User: The target is a bacterial GST N-terminal domain-containing protein.

Target sequence: MLDLYILETCPYSIKVMNYFDEHNISYNKKDITKTENLEKLIKLGGERQVPFLHDTDDDTSMYESDDIIEYVKNKK

Starting binder: SLMLKRRLKRVLRRFKELYKKGAPPHVALKGMYLKFKELAKKYPDFENFQMKYNWVGEGYEKAKKGLTDEEIEEFIRNFLLSG

This is the structural model for those sequences.
């Protein structure tokens, strides 16, 4: 399952969410304005930076909107 | 390009350092706006400079309409730590 850590006002986060929505990619939106989501992001990735992807199927994680989009393109 | 991605990281790091040294939020925001305006014009085909310029421009215009220092600081943090 894809967990995407975002801020709603961040254009890079919006770019990934728009791509996922347009391509019917299921994901959980994790807004880092919620403390539990921010703490999990830092634990997984080490930095407060968005967008951040965590694929819970294989524990793959990454920053950078362009890399996230490329990862999802190549996964299926 | 990879070279421009590295340049973006260095520019963001420089602003992070200047902001840590106590630049007033409105001064820092204006400086970021002017810098990304320059970079976006110099490198019109690099999407990331265009996105940064558009975003900081929106934040700068909102700040002129009356954001608090705390709101400007939050914008700066989010702007410097997104990609």
């Amino acid at each position: 399952m894809l967990d995407l850590y975002i801020l709603e006002t961040c254009p890079y986060s919006i770019k990934v969410m728009n791509y996922f929505d347009e391509h019917n990619i299921s994901y959980n939106k994790k807004d880092i304005t919620k403390t539990e989501n921010l703490e999990k992001l830092i634990k997984l990735g080490g930095e407060r930076q968005v967008p951040f992807l965590h694929d819970t199927d294989d524990d793959t994680s990454m920053y950078e909107s362009d890399d996230i989009i490329e990862y999802v393109k190549n996964k299926k | 390009s990879l070279m421009l991605k590295r340049r973006l990281k260095r520019v963001l790091r420089r602003f992070k350092e200047l902001y840590k040294k106590g630049a007033p939020p409105h001064v820092a925001l204006k400086g970021m706006y002017l810098k990304f305006k320059e970079l976006a014009k110099k490198y019109p085909d690099f999407e990331n400079f265009q996105m940064k310029y558009n975003w900081v421009g929106e934040g700068y215009e909102k700040a002129k309409k009356g954001l608090t220092d705390e709101e400007i600081e939050e914008f700066i943090r989010n702007f410097l730590l997104s990609g």

Model: Every structure and binding effect discussed here is a computational prediction, not a measurement.

User: Would replacing the binder's E with N at position 47 make a stronger or a weaker candidate?

Model: Far weaker, the prediction suggests. Binder E47, in helix 3, forms a salt bridge with target K15, despite lying near the negative target D66. With N, no reliable bound arrangement emerges, so losing the attraction probably outweighs any relief from repulsion. The starting design remains the baseline.

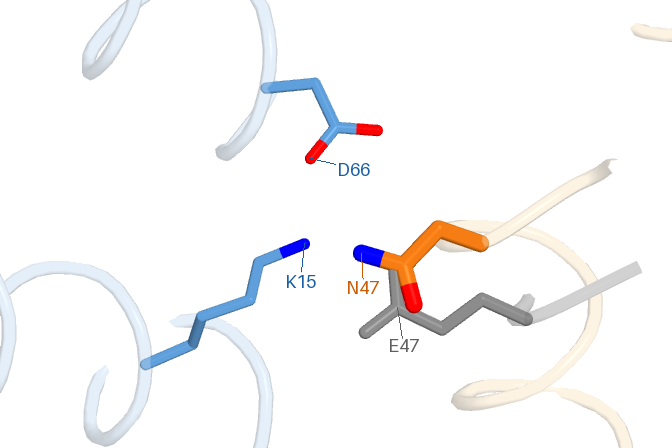
E to N at position 47 near target K15 and D66, with the old side chain gray, the new one orange and target residues blue. Throughout, dashed lines are the polar contacts of just the one model drawn; only those that persist from model to model count as bonds in the text.

User: Would M to W at position 51 leave the binder binding any differently?

Model: Yes, it is predicted to bind far more weakly. Binder M51, in helix 3, rests against target P11 and Y12, whereas this candidate cannot be placed with confidence. A bulky, rigid ring may not fit where flexible methionine does.

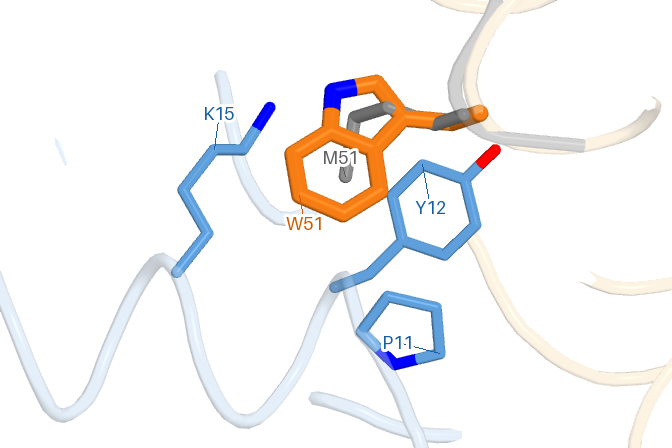
M to W at position 51, with target P11, Y12 and K15.

User: Which better describes K to G at position 52 plus W to R at position 55: stronger than the baseline, or weaker?

Model: Much weaker, as modelled. In binder helix 3, K52 lies against target Y12, and W55 covers target C10, P11 and Y12. The candidate has no dependable docking position. Glycine may loosen the helix and arginine may substitute poorly for a broad aromatic face, but their effects cannot be separated.

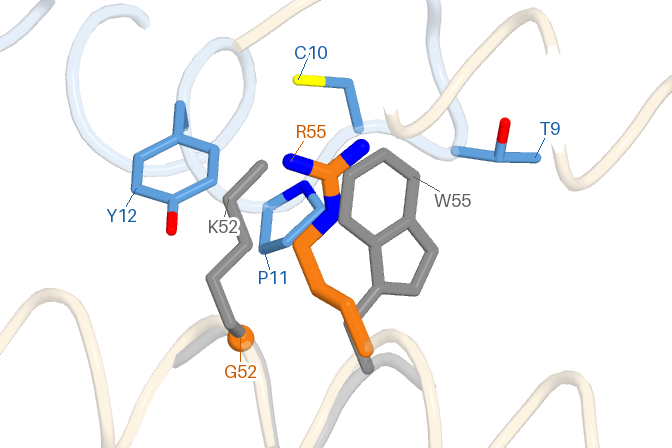
K to G at position 52 and W to R at position 55, overlaid on the earlier pose, with target T9, C10, P11 and Y12.

User: Is the candidate with L to Y at position 81 predicted to bind more strongly?

Model: Yes, the predicted gain is large. L81, in the binder's terminal loop, makes a backbone hydrogen bond with target V50. Tyrosine keeps that bond and also settles against target E47 and Q49, suggesting that its longer, polar-tipped side chain suits this polar loop. This becomes the baseline.

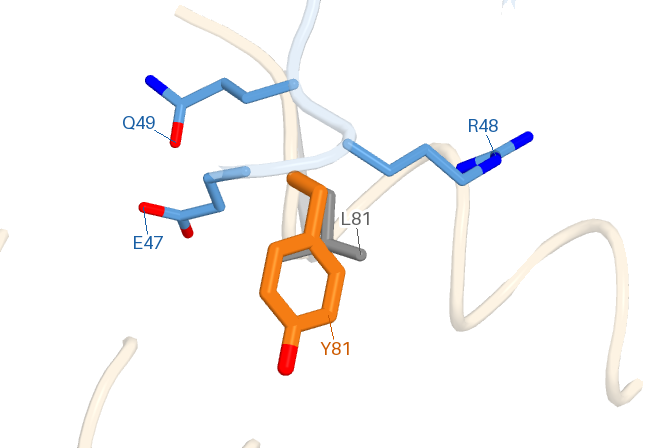
L to Y at position 81, with target E47, R48 and Q49.

User: If the binder carried K to M at position 16 and S to R at position 82, would binding get stronger?

Model: No, it is expected to weaken sharply. Binder K16, in helix 1, only grazes target E47, while binder S82, in the terminal loop, touches target Y12. No convincing complex emerges with both replacements. Arginine may crowd the loop, though neither change is isolated.

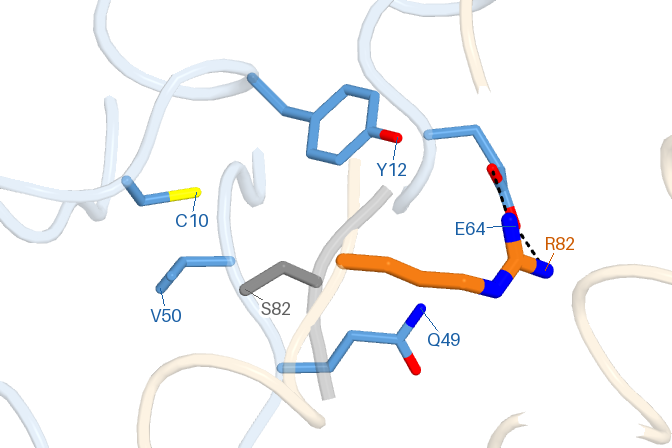
S to R at position 82, with target C10, Y12, Q49, V50 and E64.

User: Evaluate how N to K at position 48 affects the binder.

Model: It probably underperforms the baseline. Binder N48, in helix 3, leans on target Y12 and hydrogen-bonds to it. Lysine gains a salt bridge with target E64 and a hydrogen bond to target S65, but holds Y12 only through a backbone hydrogen bond. Close contact with that ring may matter more than the added polar links.

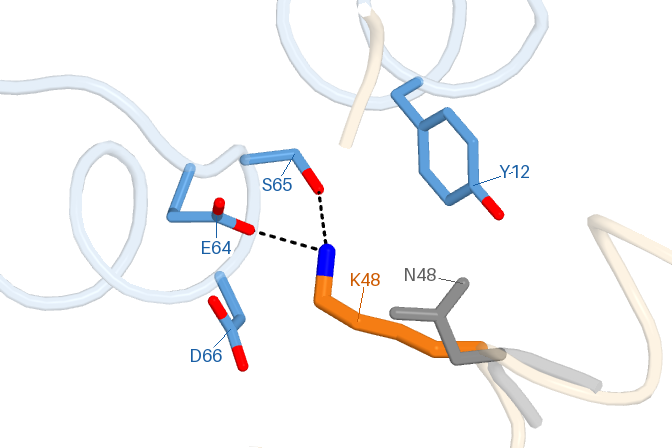
N to K at position 48, with target Y12, E64, S65 and D66.

User: Would N to D at position 78 make a stronger or a weaker candidate?

Model: Neither; predicted binding is about equivalent. Both residues, in binder helix 4, touch target L7, and a hydrogen bond to target R48 becomes a salt bridge. The cost of stripping water from the charge may offset the attraction. The baseline keeps N78.

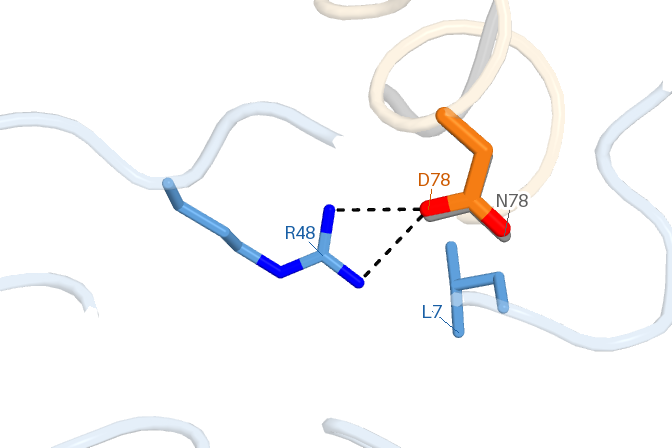
N to D at position 78, with target L7 and R48.

User: Would W to I at position 55 change binding?

Model: Yes, computed binding is far weaker. Binder W55 spans target C10, P11 and Y12, and with isoleucine the binder's placement becomes uncertain. A short, branched side chain probably cannot cover that patch.

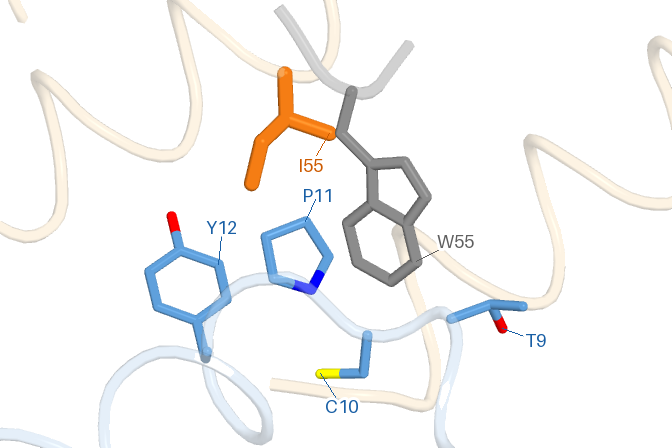
W to I at position 55, with target T9, C10, P11 and Y12.

User: Is W to L at position 55 better described as strengthening or weakening binding?

Model: As greatly weakening it, according to the prediction. Again, no trustworthy arrangement replaces the tryptophan's contacts with target C10, P11 and Y12. Leucine suits helices better than isoleucine, so the missing ring surface is the likelier shared cause.

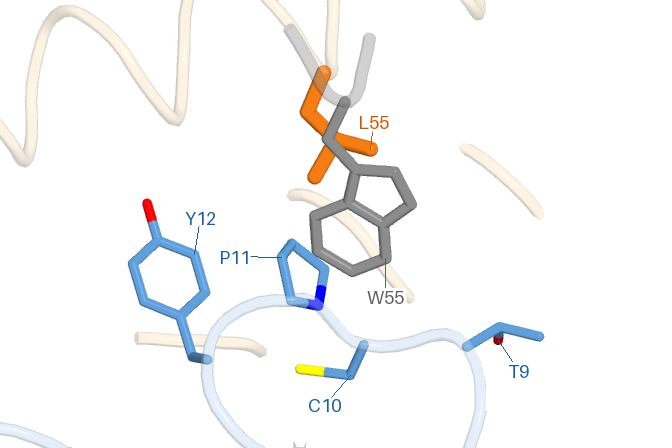
W to L at position 55, with target T9, C10, P11 and Y12.

User: Is E to Q at position 47 with Y to N at position 81 predicted to strengthen binding?

Model: No, predicted binding is weaker. Binder Q47 loses the salt bridge to target K15 and finds no lasting partner. Binder N81 keeps the V50 backbone bond and Q49 contact but loses target E47. Binder N48 and S82 also stop resting against target Y12. Either replacement could be responsible.

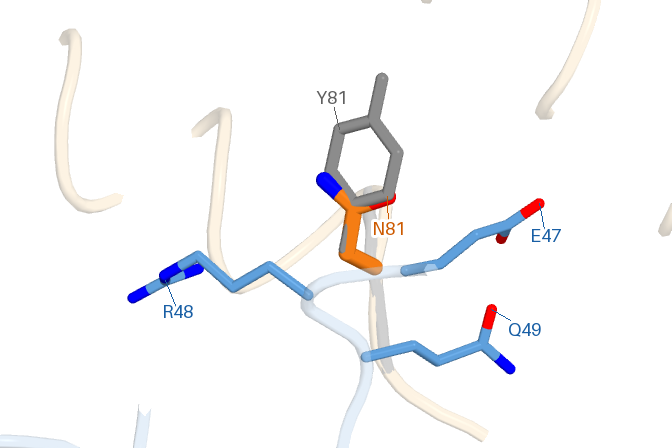
Y to N at position 81, with target E47, R48 and Q49.

User: If the binder carried S to P at position 82, would binding get stronger?

Model: No, it is expected to become much weaker. Binder S82 touches target Y12, but the proline candidate finds no clear seat. Proline restricts the backbone and may misalign the neighbouring Y81 and G83, which both hydrogen-bond to target V50.

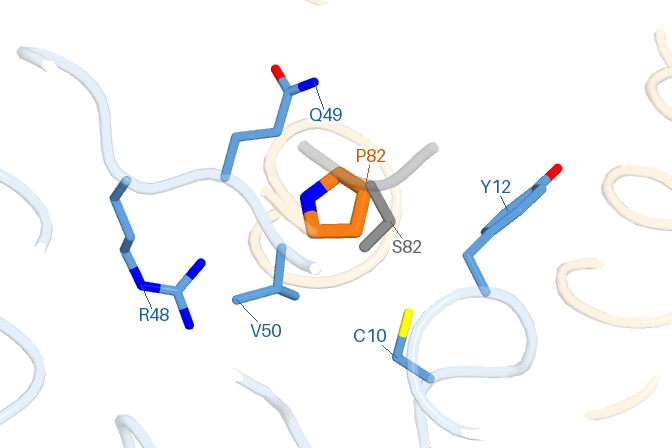
S to P at position 82, overlaid on the earlier pose, with target C10, Y12, R48, Q49 and V50.

User: Evaluate W to L at position 55 together with G to I at position 83.

Model: This candidate probably falls far below the baseline. Binder W55 covers target C10, P11 and Y12, and the terminal G83 hydrogen-bonds through its backbone to target V50 and S65. With both replaced, the complex is uncertain. L55 alone already causes a large predicted loss, so the effect of I83 is unknown.

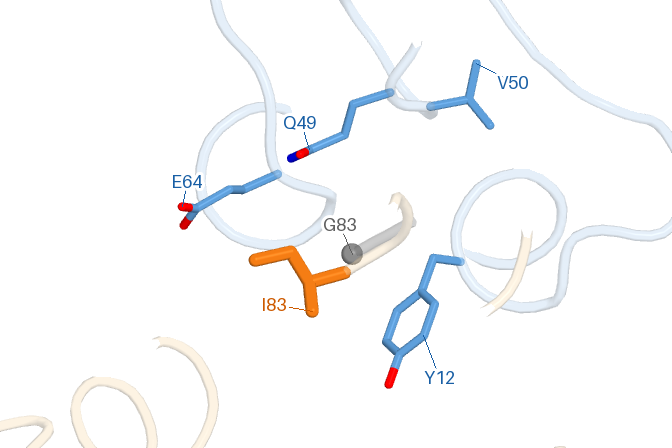
G to I at position 83, with target Y12, Q49, V50 and E64.

User: Would N to W at position 78 make a stronger or a weaker candidate?

Model: Far weaker, it seems from the prediction. Binder N78 touches target L7 and hydrogen-bonds to target R48, while tryptophan yields no reliable fit. Since the similarly sized aspartate is tolerated, bulk is a plausible cause.

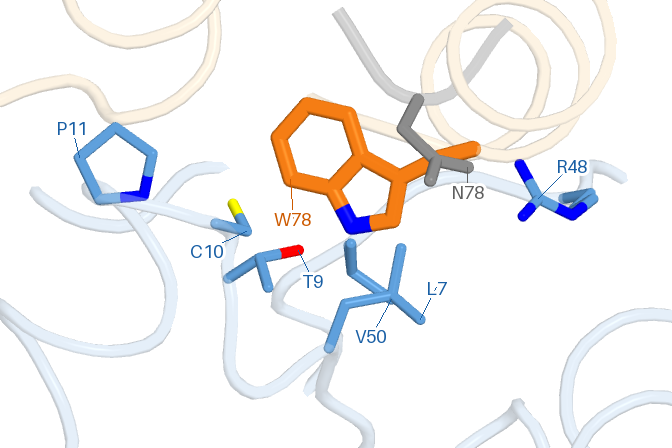
N to W at position 78, overlaid on the earlier pose, with target L7, T9, C10, P11, R48 and V50.

User: Would K to R at position 52 leave the binder binding any differently?

Model: Yes, it is predicted to bind more strongly. Binder R52 still lies against target Y12 and adds a hydrogen bond to it, a dual role that probably suits arginine's flat, charged tip. Elsewhere, binder E47 is no longer close to target D66, and binder S82 eases off Y12. The new baseline carries R52 and Y81.

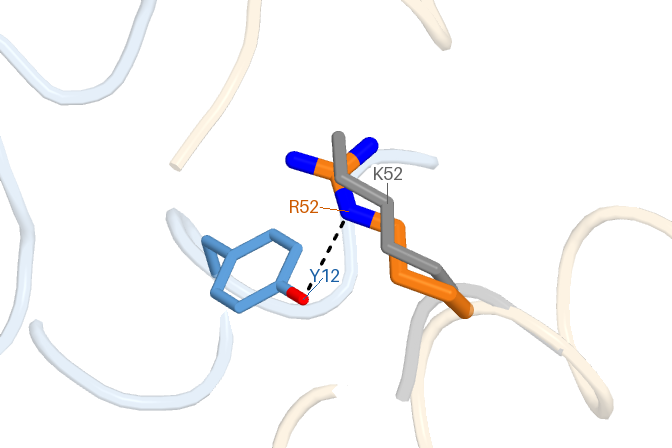
K to R at position 52, with target Y12.

User: Which better describes the candidate with S to H at position 82: a stronger binder or a weaker one?

Model: A much weaker one, as computed. Binder S82 now only brushes target C10, Y12, Q49 and V50, yet histidine leaves the binding arrangement unresolved. There may be room here only for a small residue.

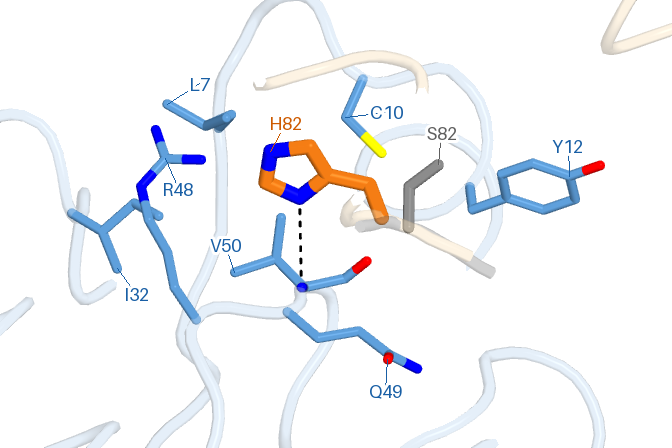
S to H at position 82, with target residues including C10, Y12, Q49 and V50.

User: Is W to F at position 55 plus G to V at position 83 predicted to strengthen binding?

Model: No, modelled binding is far weaker. No credible complex preserves binder W55's contacts with target C10, P11 and Y12, or binder G83's bonds to target V50 and S65. Phenylalanine may be too small or valine too bulky, but neither appears alone.

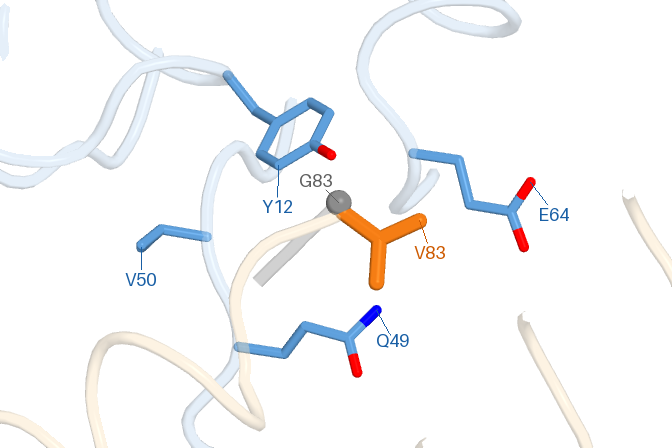
G to V at position 83, with target Y12, Q49, V50 and E64.

User: If the binder carried E to K at position 73 and N to D at position 78, would binding get stronger?

Model: Yes, it is expected to get stronger. In binder helix 4, D78 keeps touching target L7 and turns the hydrogen bond with target R48 into a salt bridge. Position 73 has no persistent target contact before or after. D78 alone makes little difference on an earlier baseline, so the contacts do not fully explain the gain. Both replacements enter the baseline.

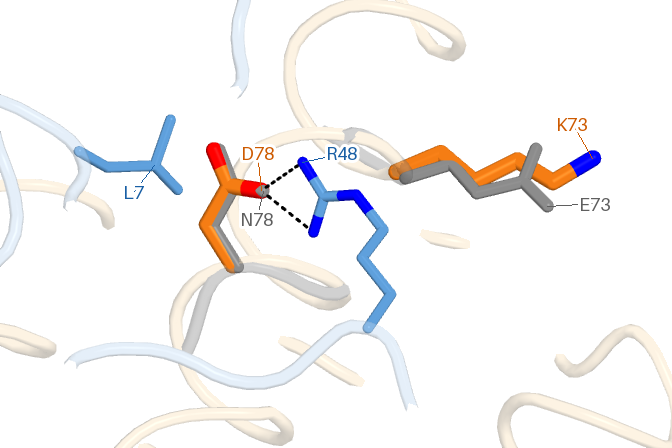
E to K at position 73 and N to D at position 78, with target L7 and R48.

User: Which design comes out best, and what does this target want from a binder?

Model: The best carries R52, K73, D78 and Y81, and is predicted to bind far more strongly than the start, with a confidently modelled interface.

Its sequence: SLMLKRRLKRVLRRFKELYKKGAPPHVALKGMYLKFKELAKKYPDFENFQMRYNWVGEGYEKAKKGLTDEEIKEFIRDFLYSG

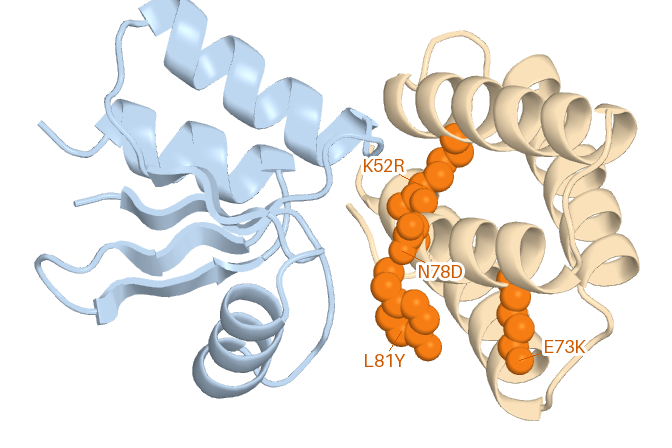
The final complex, with the target pale blue, the binder pale orange and side chains that differ from the start as orange spheres.

The predictions favor a binder whose helix 3 covers target C10, P11 and Y12, using a broad tryptophan at 55, a flexible methionine at 51, and N48 and R52 to both touch and hydrogen-bond Y12. An acidic residue at binder position 47 pairs with target K15.

In helix 4, they favor a compact polar residue at 78 facing target L7 and R48, best as aspartate alongside K73. In the terminal loop, the backbones of binder Y81 and G83 bond to target V50, and G83 also to target S65. Tyrosine is preferred at 81, although its added side-chain contacts do not persist in the final model.

They argue against trading binder W55 for aliphatic residues, removing the charge at 47, or placing lysine at 48, tryptophan at 51 or 78, or proline or bulky residues at 82. Keeping glycine at 83 is the cautious choice, since its replacements appear only alongside changes to W55.